The chemical problem at this site on CMP deaminase is that one binder has to satisfy exposed strand edges, hydrophobic side chains and a scattering of charges all at once. The binder here is a nanobody, numbered sequentially along its chain rather than by an antibody scheme. All structures and binding outcomes below are computed predictions, not measurements.

Target: MSITKEKALKFLKEADFKAKLFSKDNKRKVGAIILEKDSLIQLSCGYNGLPRKLKETKKRWSKKNKDLYVIHAETNAIIQASRTNSNINNSIMVCNRFPCHNCCLNIIQAGIKLLITVEPEWNSLSKKWKKSFYASKEMLDELKIDIIFFKESELI

Starting nanobody: QVQLVESGGGSVQAGGSLRLSCAASGSTSSLKIMGWFRQAPGKEREGVAALFRSTGFTYYANSVKGRFTVSLDNAKNTVYLQMNSLKPEDTALYYCAAALSRESGYLDESKIDYWGQGTQVTVSA

This is the structural model for those sequences.
Amino acid sequence: MSITKEKALKFLKEADFKAKLFSKDNKRKVGAIILEKDSLIQLSCGYNGLPRKLKETKKRWSKKNKDLYVIHAETNAIIQASRTNSNINNSIMVCNRFPCHNCCLNIIQAGIKLLITVEPEWNSLSKKWKKSFYASKEMLDELKIDIIFFKESELI
Amino acid sequence: QVQLVESGGGSVQAGGSLRLSCAASGSTSSLKIMGWFRQAPGKEREGVAALFRSTGFTYYANSVKGRFTVSLDNAKNTVYLQMNSLKPEDTALYYCAAALSRESGYLDESKIDYWGQGTQVTVSA
Repeated sequence: MSITKEKALKFLKEADFKAKLFSKDNKRKVGAIILEKDSLIQLSCGYNGLPRKLKETKKRWSKKNKDLYVIHAETNAIIQASRTNSNINNSIMVCNRFPCHNCCLNIIQAGIKLLITVEPEWNSLSKKWKKSFYASKEMLDELKIDIIFFKESELI
Repeated sequence: QVQLVESGGGSVQAGGSLRLSCAASGSTSSLKIMGWFRQAPGKEREGVAALFRSTGFTYYANSVKGRFTVSLDNAKNTVYLQMNSLKPEDTALYYCAAALSRESGYLDESKIDYWGQGTQVTVSA
């Protein structure tokens, strides 16, 4: 499997653009794309949001309640592949944010082997996000899942 | 703790081919990414190609895709750069590079942990 920097960035911009168009999260618009390892054909995509047909309410999107109802983009993309009977084993995930620990677990169990993403600002993370992202980092390294980082500034 | 030694540089006419080699010695099992950078006269050093050792996944600068191929011989701990269809703009000092982290933006110089001394490639018109 092989990719150029330009093409990797184009897919990352595509994921980011999908998030910006479709995510209703006012703070974090996250988008994910899953690519076939050799052809780079898109196998699936997703953005963060409520499950399909679940009533969209301000209370469910509130800062207090969001964690209860919102599916992350990474997990949504993985679940969408299951619904379309797409094989994502040994695939590539492109996501405009680094995965939290829960999404990382799903990425691992899906058999994804390469992550193209935006490097978090490690030193400015909250205590909660530090704990989550460092757990992800540990798991990805242990299971030999490779990462290509881009800086936020490269998405412009 | 890790040493990288390049070879295979030289002069060639446009359209020609060269193969660069980089032998790694020392604590080589710790290396997760191996690859190549280059620096042309008057320009900043830029990433050319890299390879993730665990998956064999390769990553290329746009300017060399389809012409250059990075590969690894695990038995010899040697990474290669096969350079075909060479152009005068490929003239540069080529450096072997290696990283300890899977998380490096490995066409990003700031993420590289070990460097070779470089080998010159000159492509004449």

Each step mutates the baseline, meaning the best design so far, and is judged against it.

## Step 1: T55->N + Y59->R + E103->D

In CDR2, T55 hydrogen-bonds to target D146, and Y59 lies against target I3, T4, K5 and I148. In CDR3, E103 touches target F149 and forms a salt bridge with K137. As far as predicted binding goes, the trio is strongly detrimental. No reliable pose emerges. Arginine may suit the isoleucines poorly and aspartate may fall short of K137, but the effects cannot be separated.

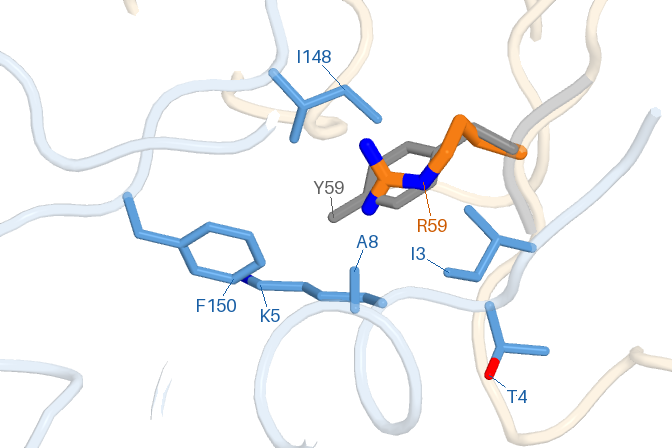
Y59->R overlaid on the earlier pose near target I3, K5 and I148, with the old side chain gray, the new one orange and target residues blue. Each close-up shows one of several predicted models, with close polar atoms joined by dashes; some don't hold up in repeat predictions, and the text doesn't count them.

## Step 2: F57->Y

F57 in CDR2 rests on target M1, S2, I3, I92 and L114. The sequence containing tyrosine is predicted to bind more loosely. The ring loses I92, and binder N62 drops a hydrogen bond to target E6, although binder Y106 gains target F150. The hydroxyl may be awkward in this largely nonpolar patch.

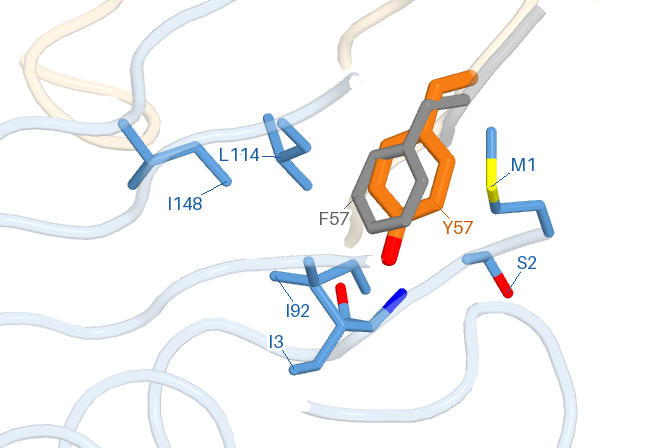
F57->Y beside target M1, I3, I92 and L114.

## Step 3: F52->R

F52 in CDR2 covers target D146 and I148. Assuming the binder acquires arginine, the modelled complex is much less stable. It has no dependable pose, which suggests that possible pairing with D146 cannot replace a ring against I148.

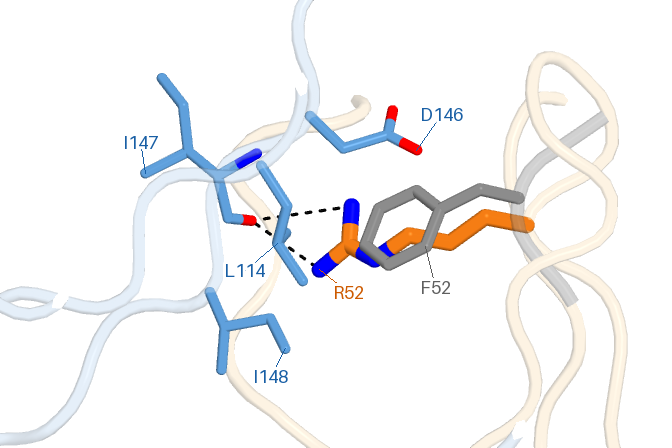
F52->R near target D146 and I148.

## Step 4: Y59->L + G105->S + D108->A

Y59 spans target I3, T4, K5 and I148, while G105 and D108 in CDR3 only graze target F149 and K151, respectively. Predicted binding holds roughly steady, and the baseline stays. L59 keeps only I148, S105 makes glancing contacts and A108 has no steady partner. Binder T58 and Y60 lose backbone bonds to target I3, and Y60 also to K5. Binder Y106 may compensate by bonding to the I3 backbone and touching T4.

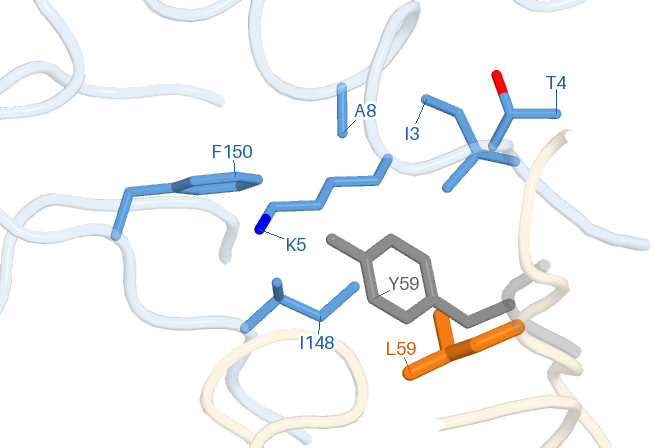
Y59->L among target I3, T4, K5 and I148.

## Step 5: F52->Y + F57->G + Y106->N

F52 and Y106 (CDR3) both touch target I148, while F57 covers the patch around target I3 and L114. After these mutations, the binder is expected to hold on far more loosely. No convincing pose remains. Removing two rings and making a third more polar plausibly costs too much nonpolar contact.

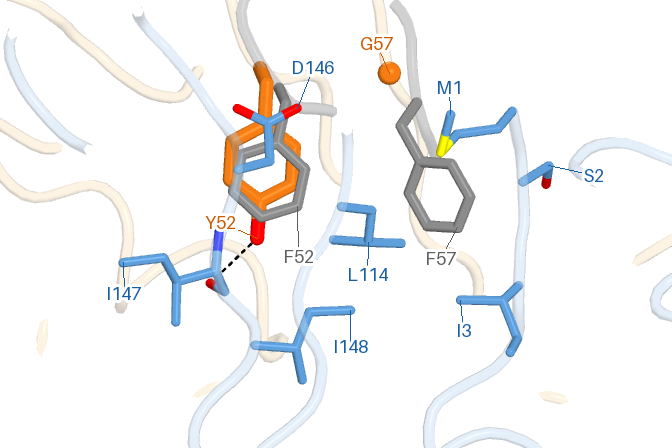
F57->G + F52->Y near target I3, L114, D146 and I148.

## Step 6: G56->D

G56 in CDR2 merely brushes target M1. For predicted binding, aspartate is detrimental. It too only brushes M1, but binder Y59 loses target T4, K5 and I148, while binder F52 and Y106 pick up contacts. Glycine may permit a turn that positions its neighbors.

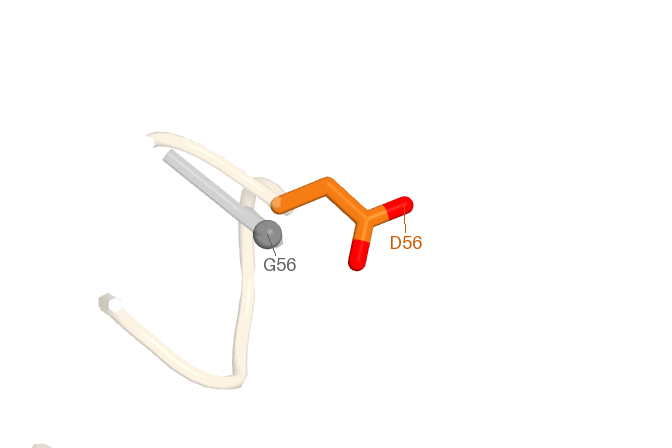
G56->D, with no target residue close enough to draw.

## Step 7: I33->E + F57->I + S104->N

I33 in CDR1 has no steady target contact, F57 sits on the patch around target I3, and S104 in CDR3 grazes target I147. This sequence is predicted to bind more loosely. I57 retains just M1 and L114, E33 and N104 add nothing, and binder S54 loses its hydrogen bond to target D146. Poorer packing at 57 is one candidate cause.

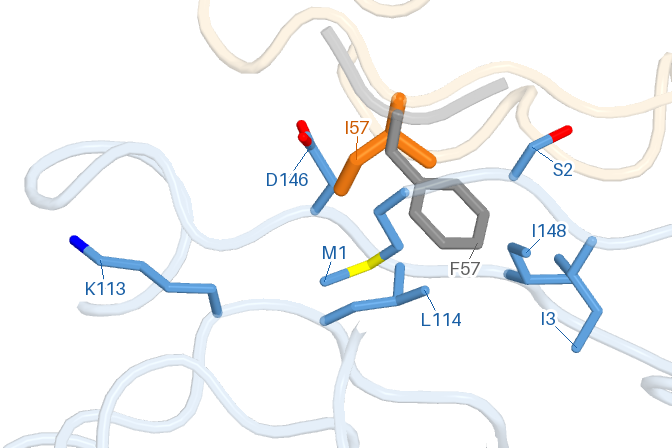
F57->I beside target M1, I3, L114 and D146.

## Step 8: F57->I

Here only F57 changes, with its contacts to target M1, S2, I3, I92 and L114. With isoleucine, the modelled complex is less stable. Only M1 is retained, the bond from binder S54 to target D146 goes again, and binder R102 loses its backbone bond to target I147. This mutation alone is therefore enough to hurt, perhaps because branching near the backbone shifts the loop.

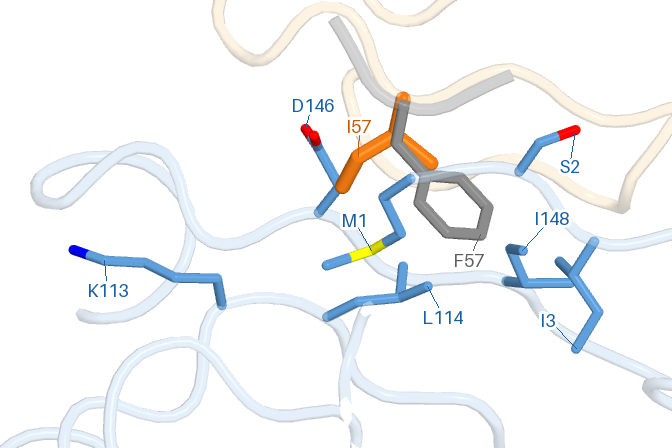
F57->I as a single mutation, near target M1, I3 and L114.

## Step 9: S54->K + F57->L + G105->R

S54 in CDR2 touches target K144 and hydrogen-bonds to D146, F57 covers the target I3 patch, and G105 skims target F149. Predicted binding deteriorates sharply, leaving no trustworthy pose. Lysine removes a hydroxyl and brings positive charge near K144, a plausible but unisolated cause.

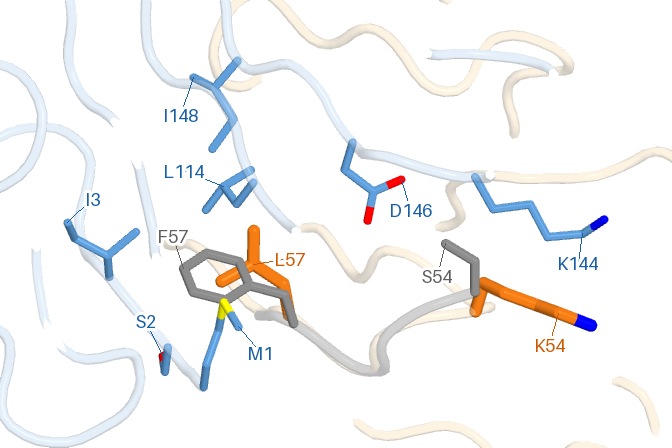
F57->L + S54->K near target I3, L114, K144 and D146.

## Step 10: T55->N + T58->V + Y59->D

T55 bonds to target D146 and Y59 lies across target I3, T4, K5 and I148. T58, also in CDR2, pairs its backbone with target M1 and I3 and hydrogen-bonds to S2. After these mutations, the predicted grip is far looser. No pose is settled enough to read, but valine lacks threonine's hydroxyl and aspartate seems a poor partner for isoleucines.

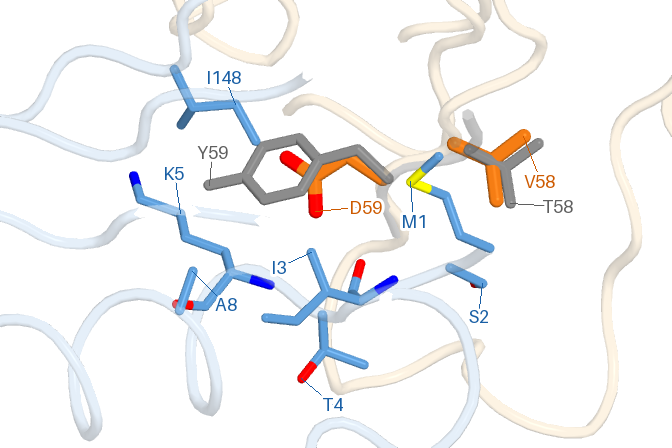
Y59->D + T58->V overlaid on the earlier pose beside target S2, I3, K5 and I148.

## Step 11: R102->I

R102 in CDR3 forms salt bridges with target D141 and D146, bonds to the backbones of D141 and I147, and leans on K144. Where predicted binding is concerned, isoleucine is severely detrimental. The model finds no reliable pose, probably because a short hydrocarbon offers the two aspartates neither charge nor hydrogen bonds.

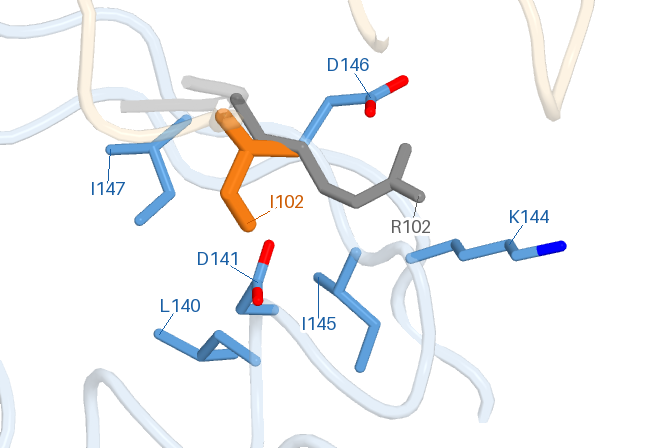
R102->I near target D141, K144, D146 and I147.

## Step 12: F57->A + S104->L + Y106->L

F57 covers the target I3 patch, S104 grazes target I147, and Y106 touches target I148. The sequence containing all three mutations is predicted to bind more tightly and becomes the baseline.

A57 keeps only target M1 and L106 now touches target K5, while L104 forms backbone hydrogen bonds with target I147 and F149. Binder N62 loses a bond to target E6, and binder D108 comes near the like-charged target E119. Better pairing of CDR3 with the target strand may outweigh the lost packing, though no single mutation can take the credit.

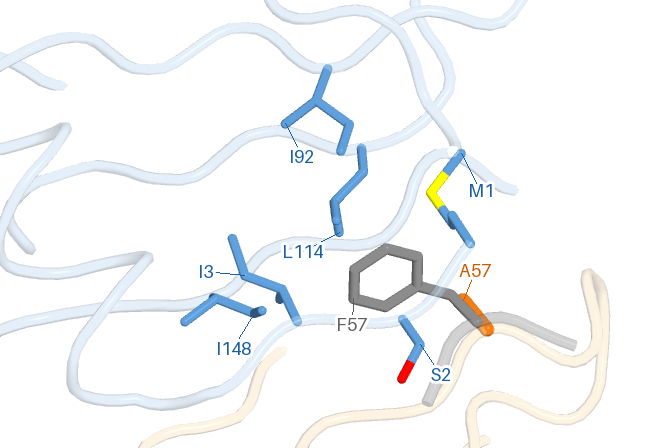
F57->A beside target M1, I3, I92 and L114.

## Step 13: A57->G

A57 rests against target M1. If the binder acquires glycine, the complex is expected to be much less stable. M1 is now barely contacted, though binder L104 gains target I148. Such a large effect from one methyl group suggests that consecutive glycines at 56 and 57 also leave CDR2 too flexible.

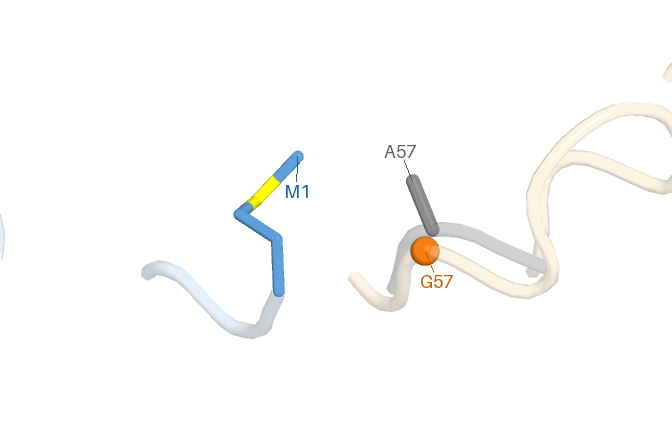
A57->G next to target M1.

## Step 14: Y59->W + R102->L + L107->W

Y59 covers target I3, T4, K5 and I148. R102 makes a salt bridge with target D141 and contacts K144, D146 and I147, while L107 in CDR3 brushes target K5 and E154. Predicted binding deteriorates heavily, with no credible pose. Losing the arginine is the likeliest reason given step 11, although the bulky tryptophans may contribute.

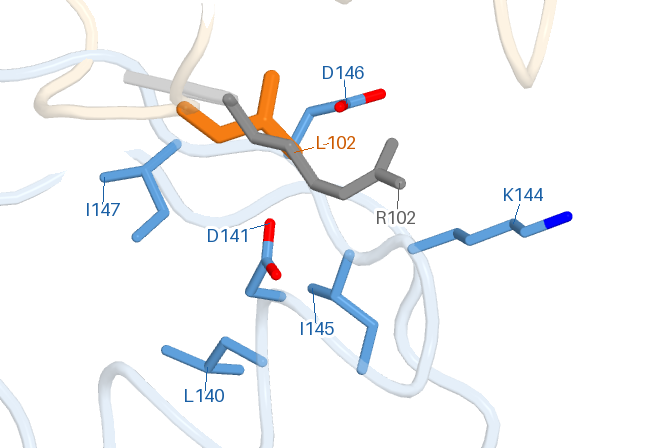
R102->L overlaid on the earlier pose near target D141, K144 and D146.

## Step 15: L104->F

L104 pairs its backbone with target I147 and F149. After the mutation, the binder is predicted to hold on more tightly, making this the baseline. F104 forms the same backbone bonds, so the contacts do not explain the gain. The ring might help keep CDR3 in its pairing conformation.

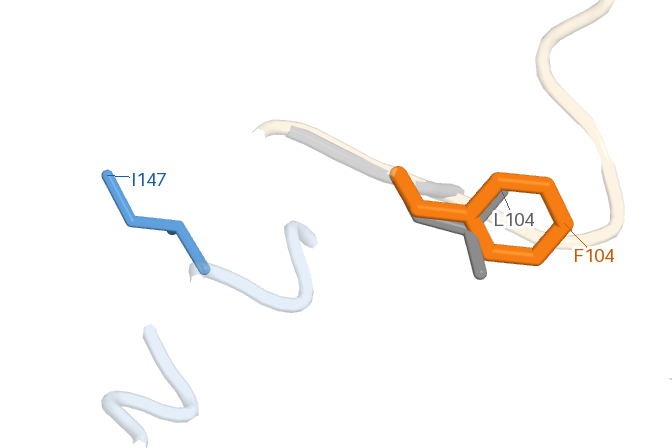
L104->F beside target I147.

## Step 16: Y59->M

Y59 still spans target I3, T4, K5 and I148. For predicted binding, methionine is strongly detrimental. It reaches only I148, and binder N62 trades packing on target K5 for hydrogen bonds to T4 and E6. The ring's breadth probably matters here. Leucine lost the same contacts at little apparent cost in step 4, but with two other mutations and with Y106 present to compensate.

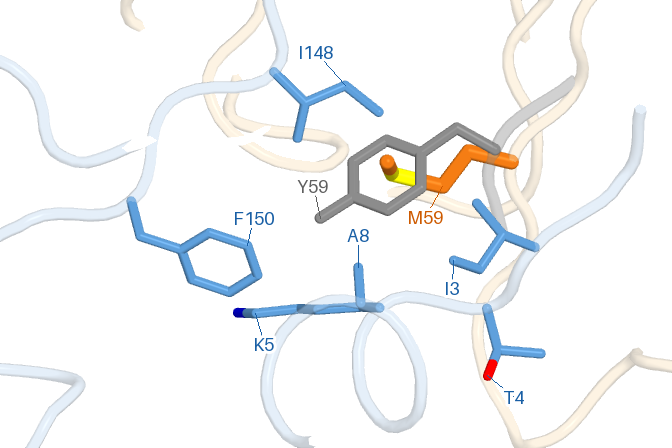
Y59->M among target I3, T4, K5 and I148.

## What this target wants

The best design comes from step 15 and carries F57->A + S104->F + Y106->L. Its interface is confidently modelled, and it is predicted to bind far better than the start.

Final nanobody: QVQLVESGGGSVQAGGSLRLSCAASGSTSSLKIMGWFRQAPGKEREGVAALFRSTGATYYANSVKGRFTVSLDNAKNTVYLQMNSLKPEDTALYYCAAALSREFGLLDESKIDYWGQGTQVTVSA

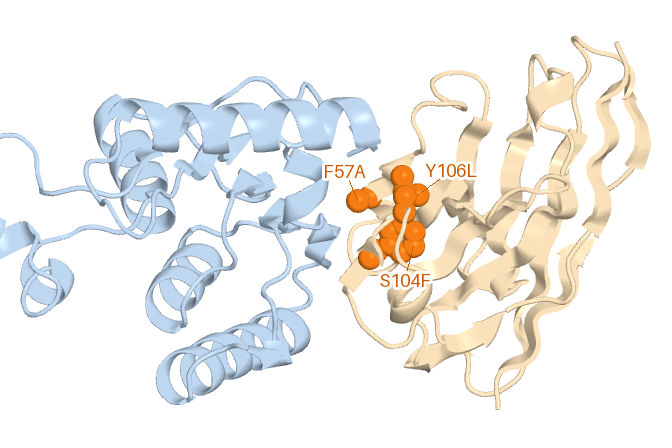
The whole final complex, with the target pale blue, the binder pale orange and side chains that differ from the start as orange spheres.

The predictions favor backbone pairing along two target strands: binder T58 and Y60 with target M1, I3 and K5, and binder R102 and F104 with target I147 and F149. Among binder side chains, they favor arginine at 102 for target D141 and D146, aromatic F52 and Y59 around target I148, and a large hydrophobe at 104, with phenylalanine ahead of leucine. Alanine at 57 works in the company of the mutations at 104 and 106. Binder S54 bonds to target D146, and binder E103 and K111 form salt bridges with target K137 and E119, though none of these three is tested alone.

The predictions argue against an aliphatic residue at 102, arginine at 52, aspartate in place of G56, methionine at 59, and tyrosine, isoleucine or glycine at 57.